Mutations in a minibinder against ribosomal protein L35Ae

The target is the 50S ribosomal protein L35Ae from an unclassified member of the Euryarchaeota: MATKERTGIIKSFRRGQHVVHDYVTIVEVEGDVDRAALVGARVDWKREDGFQIRGRVQSPHGNGRAVLVRWRKGFPPQGIGGRVTIRAE

The starting design is a 68-residue minibinder: PQGGGKEYEGGWTEEELEFWLENLRNWMKVNGYDEITEESINKFADILKEFMPEKDVKALRKAFEKYL

Folding the sequences together gives this model.
Amino acid sequence: MATKERTGIIKSFRRGQHVVHDYVTIVEVEGDVDRAALVGARVDWKREDGFQIRGRVQSPHGNGRAVLVRWRKGFPPQGIGGRVTIRAE
Amino acid sequence: PQGGGKEYEGGWTEEELEFWLENLRNWMKVNGYDEITEESINKFADILKEFMPEKDVKALRKAFEKYL
């Protein structure tokens, strides 16, 4: 019955990071959603082998449907273009 | 009583270690590992090395080794 999940697509890394340990990606959220309400939401990227990485929505990005997602310890380039689950709790 | 609650290495919080331990166990289930062993830790760590700083991977390995 929980319906607070949304799907997003990881579009690219954000350039210009100052800290090597932090990675930020641009994620386009599917559907009509108030992106400001997603700040702090948990974002999960999961591979078919069960491996997953968790990040958090940092802020809205641009004037469309995109948000910035921070992956505290890094994010693999192979995940670009992949789907993520965004939970607004 | 004196709590034994203790350190996390490499700057990992207890919550983060719980996530990565659960992540390891779920990955093991899909990949046919029944128990945490040196082999399952090493293969999981090989995935982490693709994007995570080496010092952070080493810290996670040490945390996982406590479950051998």
């Amino acid at each position: 019955m929980a319906t607070k999940e949304r799907t997003g697509i990881i579009k690219s890394f954000r350039r210009g990071q100052h800290v090597v340990h932090d990675y930020v990606t641009i994620v386009e959220v599917e559907g009509d959603v108030d992106r400001a309400a997603l700040v702090g939401a948990r974002v999960d990227w999961k591979r078919e082998d069960g491996f997953q990485i968790r990040g958090r929505v940092q802020s809205p990005h641009g004037n469309g449907r995109a948000v910035l997602v921070r992956w505290r310890k890094g994010f693999p380039p192979q995940g670009i273009g992949g789907r993520v689950t965004i939970r607004a709790e | 009583p004196q709590g034994g609650g203790k350190e996390y290495e490499g700057g990992w919080t207890e919550e983060e270690l719980e996530f990565w331990l659960e992540n390891l166990r779920n990955w093991m289930k899909v990949n046919g590992y029944d128990e945490i062993t040196e082999e399952s830790i090493n293969k999981f760590a090989d995935i982490l090395k693709e994007f995570m700083p080496e010092k952070d991977v080493k810290a996670l390995r040490k945390a996982f080794e406590k479950y051998l």

The site centers on a target strand running from Gly50 to Arg54, with Asp49 just before it and the loop from Arg72 to Pro76 alongside. The binder's first helix lies against that strand, while its second helix and the following loop approach target Phe51. The binder has a Phe51 too, so target residues are always labeled as such. All structures and binding effects here are model predictions, and experiments might show something different. Each mutant is made from the incumbent, the best design so far, and compared with it.

The first mutant combines Phe51 to Leu, Met52 to Ile and Asp56 to Gly, and it comes out far behind in the prediction. No reliable pose emerges, so only the old contacts can guide us. Binder Phe51 rests against target Phe51, Ile53 and Gly74 through Pro76, while Met52 touches target Lys73 and Asp56 forms a salt bridge with it. Losing both the ring and the charge could be costly, but their shares cannot be separated.

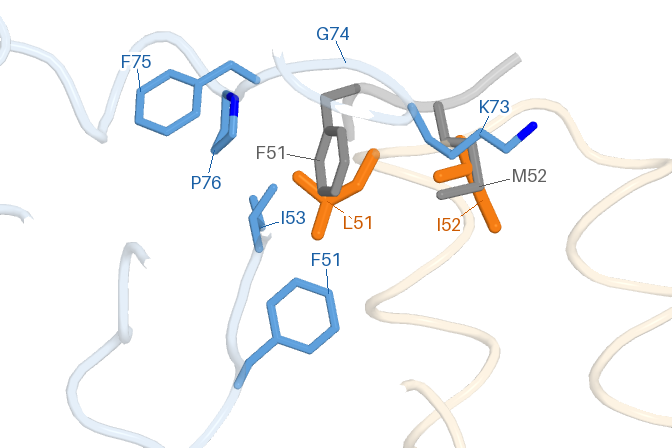
Phe51 to Leu and Met52 to Ile near target Phe51, Ile53 and Lys73 through Pro76, with old side chains gray, new ones orange and target residues blue. These views use one predicted model apiece and draw its polar contacts as dashes; the discussion ignores those that don't recur across predictions.

With Phe51 to Tyr and Lys55 to Val, predicted affinity is lower. The tyrosine keeps target Phe51, Ile53 and Pro76, reaches target Trp45 and hydrogen-bonds to target Arg47, but gives up target Gly74 and Phe75. Position 55 trades target His21 for target Lys73. With gains and losses on both sides, the contacts do not identify the cause. The starting design stays.

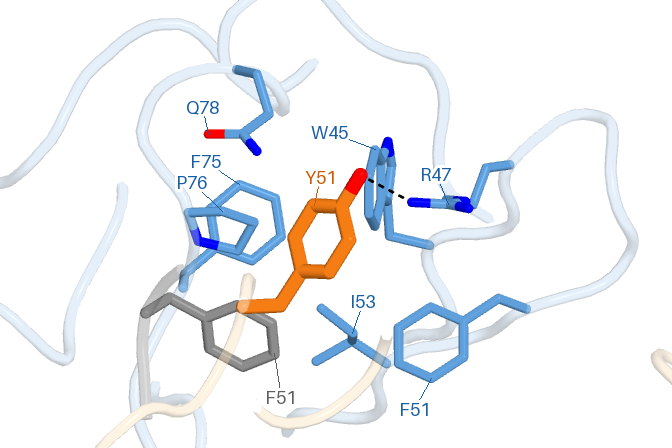
Phe51 to Tyr among target Trp45, Arg47, Phe51, Ile53 and Pro76.

Phe19 to Met, Val30 to Leu and Glu50 to Asp together have a strongly negative predicted effect. The model cannot place this mutant with confidence. Phe19 spreads across target Gln52, Ile53 and Arg54, whereas Val30 meets only target Asp49 and Glu50 just grazes target Gln78. I suspect that flexible methionine replaces the flat ring poorly, though it is not tested alone.

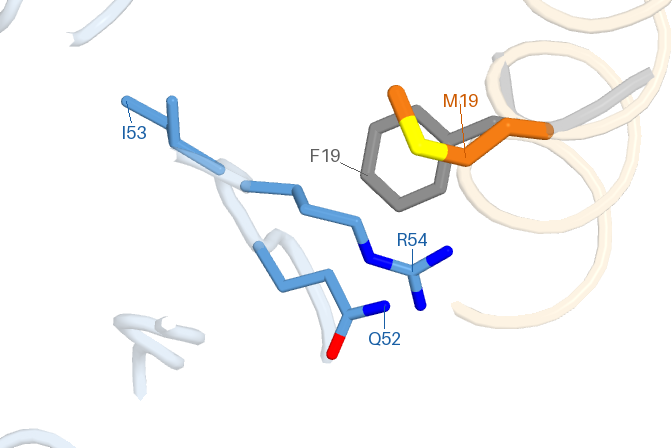
Phe19 to Met, laid onto the earlier pose beside target Gln52, Ile53 and Arg54.

Changing Trp12 to Gln, Asn31 to Lys and Met52 to Gln is expected to hurt badly. The binding mode becomes uncertain. Trp12 and Met52 both lie against target Lys73, and glutamines would offer its aliphatic stem less nonpolar cover. Lysine at 31 also removes the amide that hydrogen-bonds to the backbone of target Asp49. Any of these could contribute.

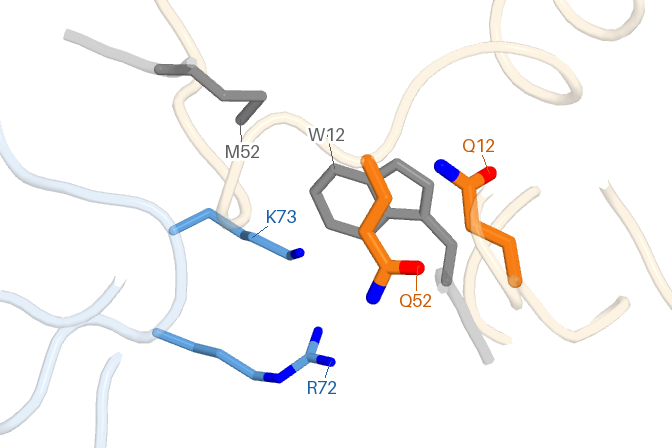
Met52 to Gln and Trp12 to Gln, laid onto the earlier pose near target Arg72 and Lys73.

Val30 to Phe with Glu50 to Gln leaves predicted affinity about where it was. The larger ring touches target Asp49, just as valine did. Gln50 hydrogen-bonds to target Gln78, and binder Asn26 picks up the backbone of target Gly50. These peripheral bonds bring no evident net gain, perhaps because water would satisfy the same groups, and neither mutation is kept.

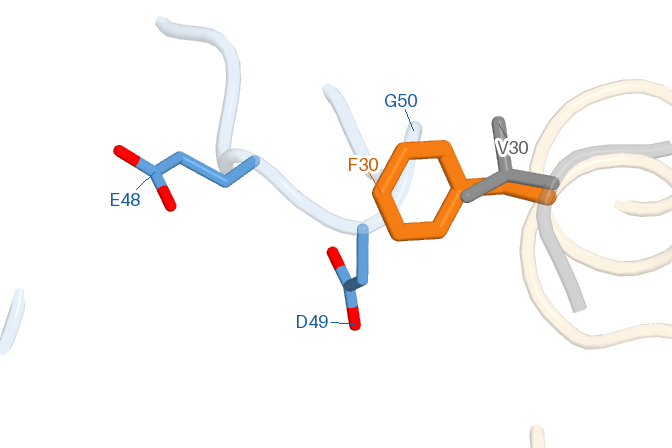
Val30 to Phe beside target Glu48, Asp49 and Gly50.

Leu48 to Ala, on its own, comes out ahead in the prediction. Leucine in the second helix presses against target Phe51, while alanine only brushes it. Binder Glu16 also loses its packing against target Arg72, though their salt bridge survives. Lost contact does not itself explain a gain; possibly the smaller side chain lets the target ring settle better among its other neighbors. This mutant becomes the incumbent.

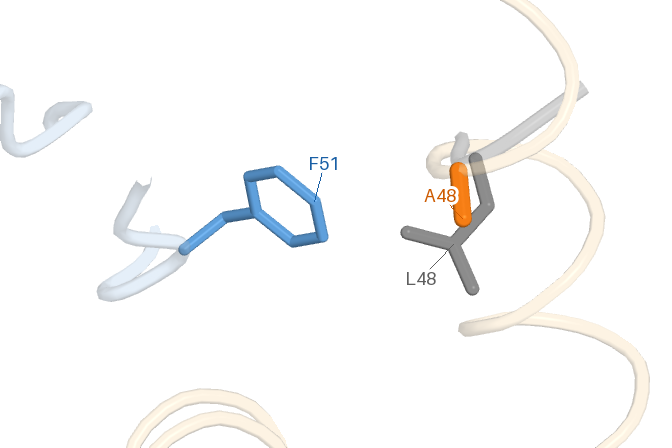
Leu48 to Ala next to target Phe51.

For Trp20 to Leu with Phe44 to Leu, predicted affinity is much lower. Both original rings contact target Phe51, one from each of the first two helices, and without them no dependable pose is found. Leucine preserves hydrophobicity but not aromatic shape, which may matter at one position or both.

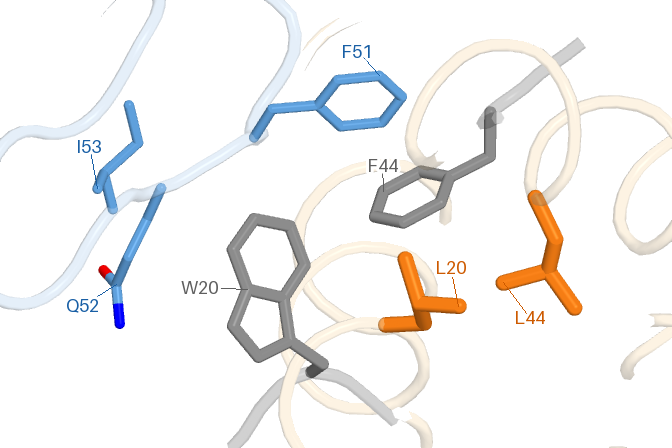
Trp20 to Leu and Phe44 to Leu near target Phe51, Gln52 and Ile53.

The predicted effect of Ala48 to Gln is strongly negative. A glancing contact with target Phe51 gives way to a complex the model cannot settle. Alanine now outperforms both leucine and glutamine, which suggests that space is limited and that a long polar side chain is especially unwelcome beside the target ring.

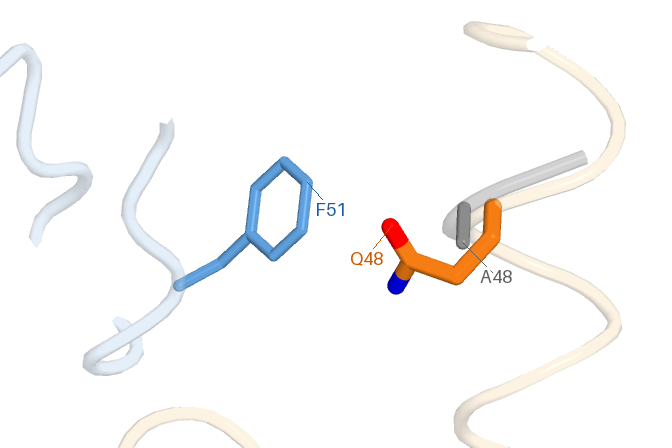
Ala48 to Gln next to target Phe51.

A mutant carrying Glu16 to Leu, Asn23 to Thr and Phe44 to Leu falls far behind in the prediction. It has no trustworthy pose. Leucine cannot replace the salt bridge from Glu16 to target Arg72, and threonine may be too short to reproduce the hydrogen bond from Asn23 to the backbone of target Gln52. Phe44 to Leu recurs here, again with other mutations that obscure its part.

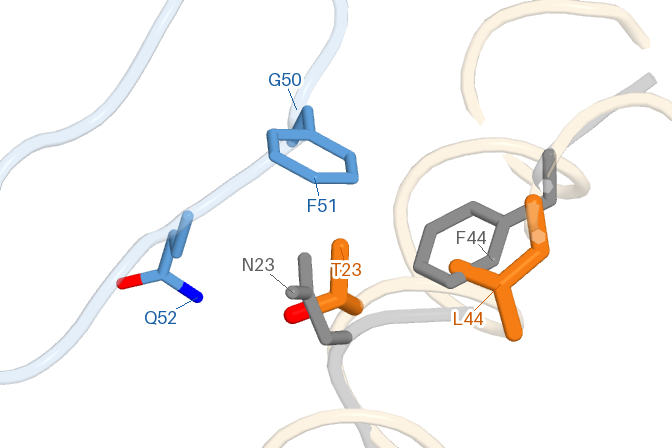
Asn23 to Thr and Phe44 to Leu, laid onto the earlier pose by target Gly50, Phe51 and Gln52.

Asn23 to Trp paired with Phe51 to Leu is expected to hurt a great deal. Once more the placement is unresolved. Tryptophan puts a bulky ring where a small amide meets the backbone of target Gln52, and leucine offers less surface to target Phe51, Ile53 and Pro76. Both mutants with Leu51 fare badly, consistent with a preference for a ring, although neither isolates it.

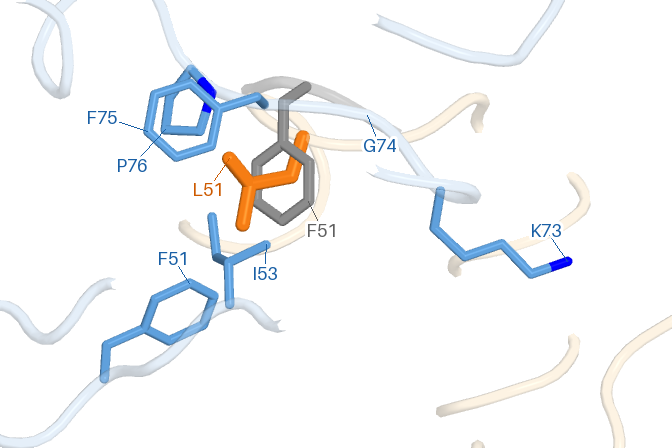
Phe51 to Leu, laid onto the earlier pose among target Phe51, Ile53 and Lys73 through Pro76.

Phe51 to Tyr, this time with Glu54 to Asp, has a positive predicted effect. The tyrosine retains target Phe51 and Ile53, exchanges target Pro76 for Pro77 and adds target Trp45 and Arg47. It hydrogen-bonds to that arginine, and its backbone bonds to the backbone of target Phe75. Position 54 has no steady target contact either way, making tyrosine the likelier contributor. Yet the earlier Tyr51 mutant also bonded to the arginine and lost ground, so context seems to matter: this one has Ala48, Asp54 and the original Lys55. Both mutations are carried forward.

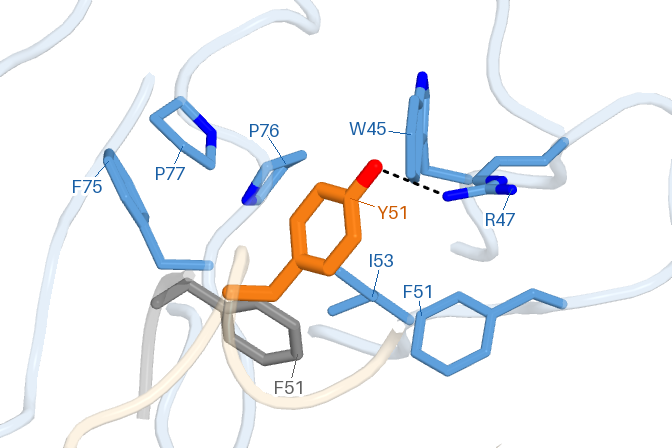
Phe51 to Tyr among target Trp45, Arg47, Phe51, Ile53, Phe75 and Pro77.

Ile47 to Leu makes no clear difference to predicted affinity. Leucine keeps the contact with target Phe51 and also reaches target Arg47. Meanwhile binder Trp27 loses its hydrogen bond to target Asp49, and Ala48 leaves target Phe51. The gain and losses may simply cancel, and the incumbent stands.

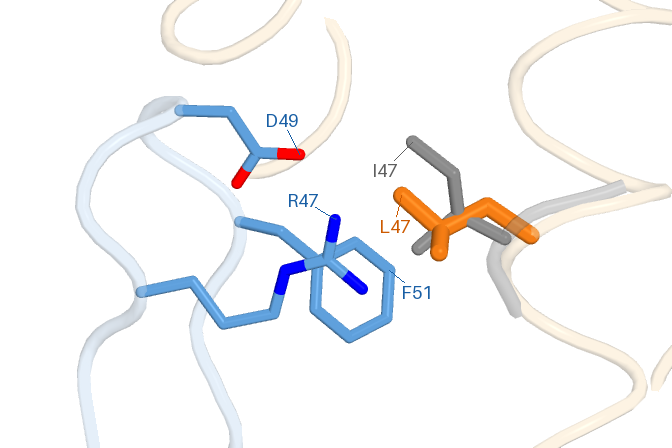
Ile47 to Leu near target Arg47, Asp49 and Phe51.

When Trp20 to Glu, Lys29 to Arg and Ile47 to Leu are made together, predicted affinity is higher. Trp20 had touched target Phe51 and hydrogen-bonded to the backbone of target Lys73; Glu20 makes no lasting target contact, and neither residue at 29 does. Leu47 stays against target Phe51, and Tyr51 gains target Gly74, Phe75 and Pro76. The Trp27 hydrogen bond and Ala48 contact disappear again, as does a contact between Glu16 and target Lys73. Since Leu47 alone was neutral, the benefit probably needs at least one of the other mutations. Perhaps removing the tryptophan lets the target loop close around the tyrosine. All three enter the incumbent.

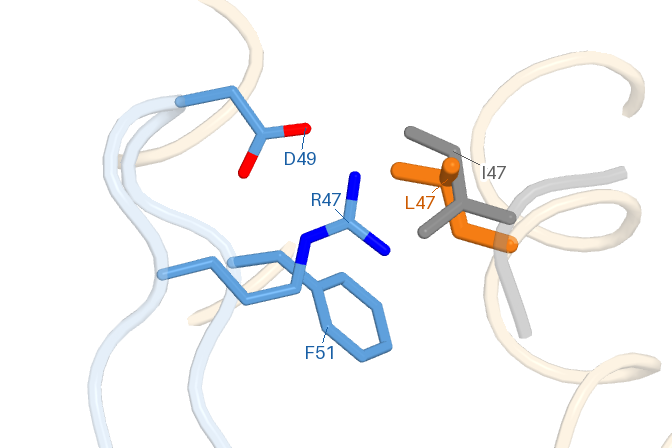
Ile47 to Leu beside target Arg47, Asp49 and Phe51.

The single mutation Phe44 to Thr makes predicted affinity much lower. No convincing pose remains once this ring is taken from beside target Phe51. Small, polar threonine probably leaves a gap, and its branching may also unsettle the helix. This isolates position 44 and makes Leu44 a stronger suspect in the earlier mutants, particularly as Trp20 has proved replaceable.

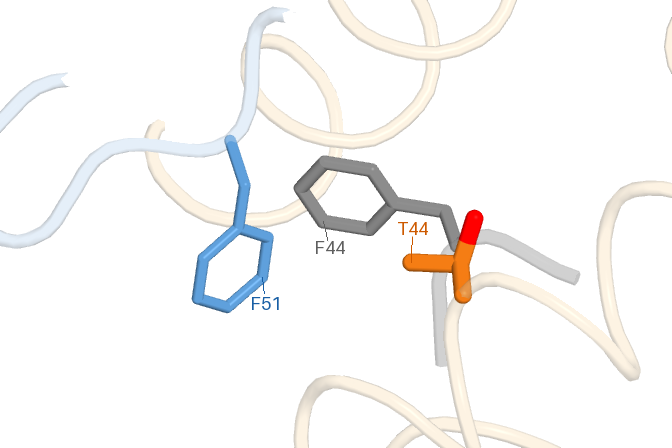
Phe44 to Thr next to target Phe51.

Leu47 to Phe, also alone, is expected to hurt severely. Leucine sits against target Phe51, whereas the phenylalanine mutant cannot be positioned reliably. Isoleucine and leucine perform similarly here, so the space seems to fit a medium aliphatic side chain, and a rigid ring probably crowds it.

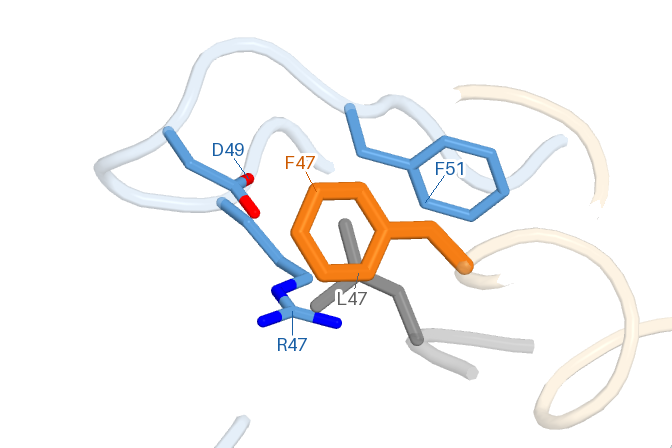
Leu47 to Phe near target Arg47, Asp49 and Phe51.

The prediction puts Glu16 to Lys with Pro53 to Asp far behind the incumbent. The pose is again in doubt. Glu16 forms a salt bridge with target Arg72, so lysine would turn attraction into repulsion. Pro53 scarcely reaches target Lys73, but it may shape the loop carrying Tyr51, so charge reversal is only one possible explanation.

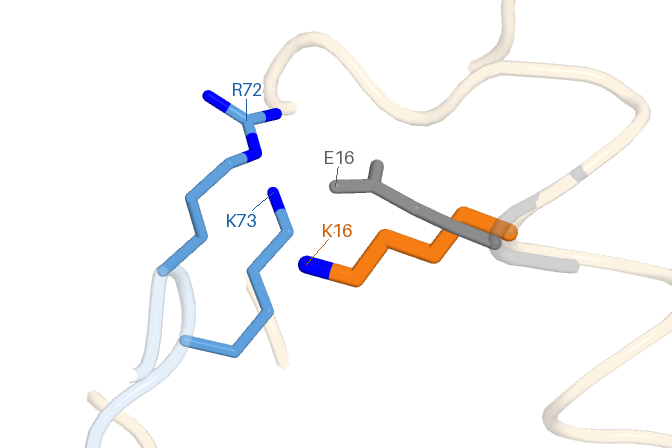
Glu16 to Lys, laid onto the earlier pose by target Arg72 and Lys73.

Glu7 to Ile, Trp12 to Phe and Lys58 to Glu are roughly neutral together in the prediction. Positions 7 and 58 have no persistent target contact before or after. Phe12 lies against target Lys73 as tryptophan did, suggesting that either ring can cover the lysine. The incumbent is unchanged.

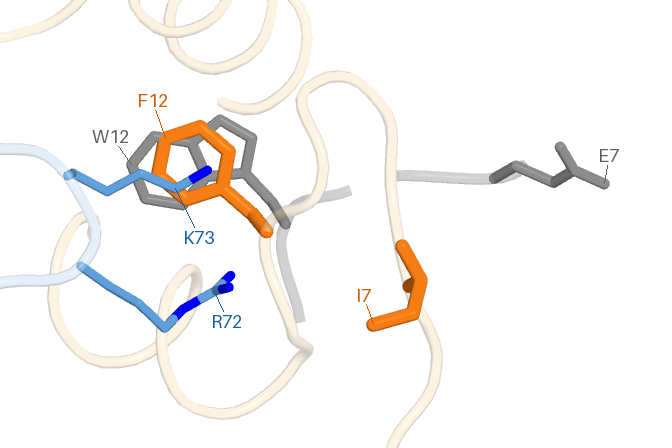
Trp12 to Phe and Glu7 to Ile, shown with target Arg72 and Lys73.

With Gly11 to Glu, Phe19 to Leu and Trp27 to Tyr, the predicted effect is heavily negative. Here there is a pose to read. Position 11 loses its faint touch on target Arg72 and Lys73, Leu19 keeps target Gln52 but loses target Arg54, and Tyr27 lets go of target Asp49 and Phe51. Binder Asn23 gains target Phe51, but Leu47 loses it, and Asn31 no longer bonds to the backbone of target Asp49. The smaller side chains at 19 and 27 may loosen the first helix along the strand, though no single mutation can be blamed.

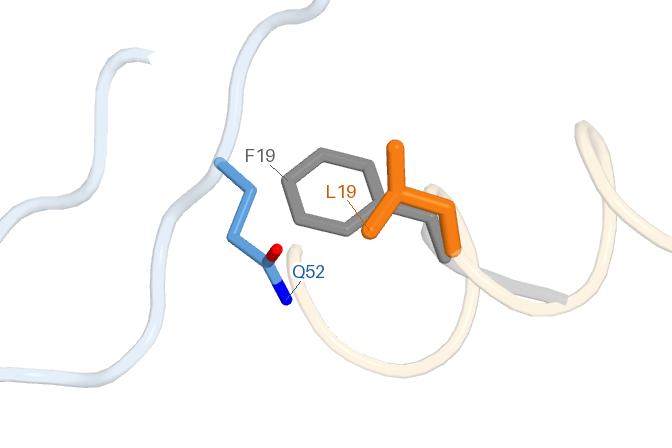
Phe19 to Leu beside target Gln52, with the old binder laid onto the new pose.

The best design overall carries Trp20 to Glu, Lys29 to Arg, Ile47 to Leu, Leu48 to Ala, Phe51 to Tyr and Glu54 to Asp. Its predicted affinity is much higher than that of the starting design, and its interface is modeled with confidence.

Its sequence is: PQGGGKEYEGGWTEEELEFELENLRNWMRVNGYDEITEESINKFADLAKEYMPDKDVKALRKAFEKYL

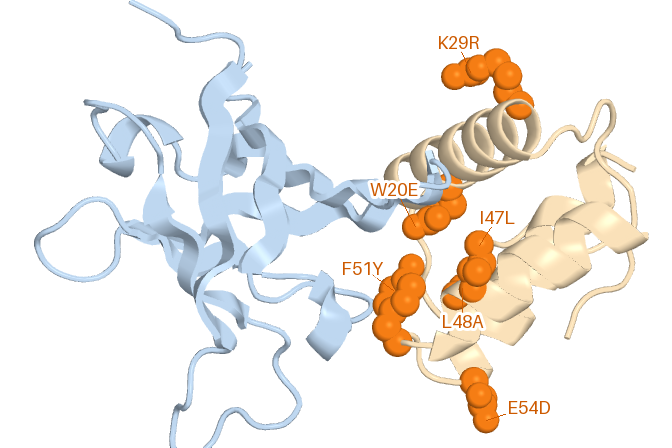
The whole final complex, with the target pale blue, the binder pale orange and side chains that differ from the start as orange spheres.

The predictions favor a binder that encloses target Phe51 with a close, uncrowded fit: phenylalanine at 44, leucine or isoleucine at 47 and a small alanine at 48. Tyr51 joins this cluster and, in the final model, covers target Ile53 and Lys73 through Pro76; its earlier bond to target Arg47 is no longer evident. The clearest things to avoid, each tested alone, are threonine at 44, phenylalanine at 47 and glutamine at 48.

The remaining preferences are less certain because they rest on combined mutations. The predictions favor keeping large rings at 19 and 27 along the target strand, with Asn23 and Asn31 bonding to the backbone of target Gln52 and Asp49. Target Lys73 seems to suit an aromatic residue at 12 and methionine at 52, with Asp56 close by. Target Arg72 and Arg56 pair with binder Glu16 and Glu15, although the latter is never varied. Leucine at 51 and a positive charge at 16 appear only in mutants predicted to bind far more weakly, while extra bulk at 30 and extra hydrogen bonds at the rim show no predicted benefit.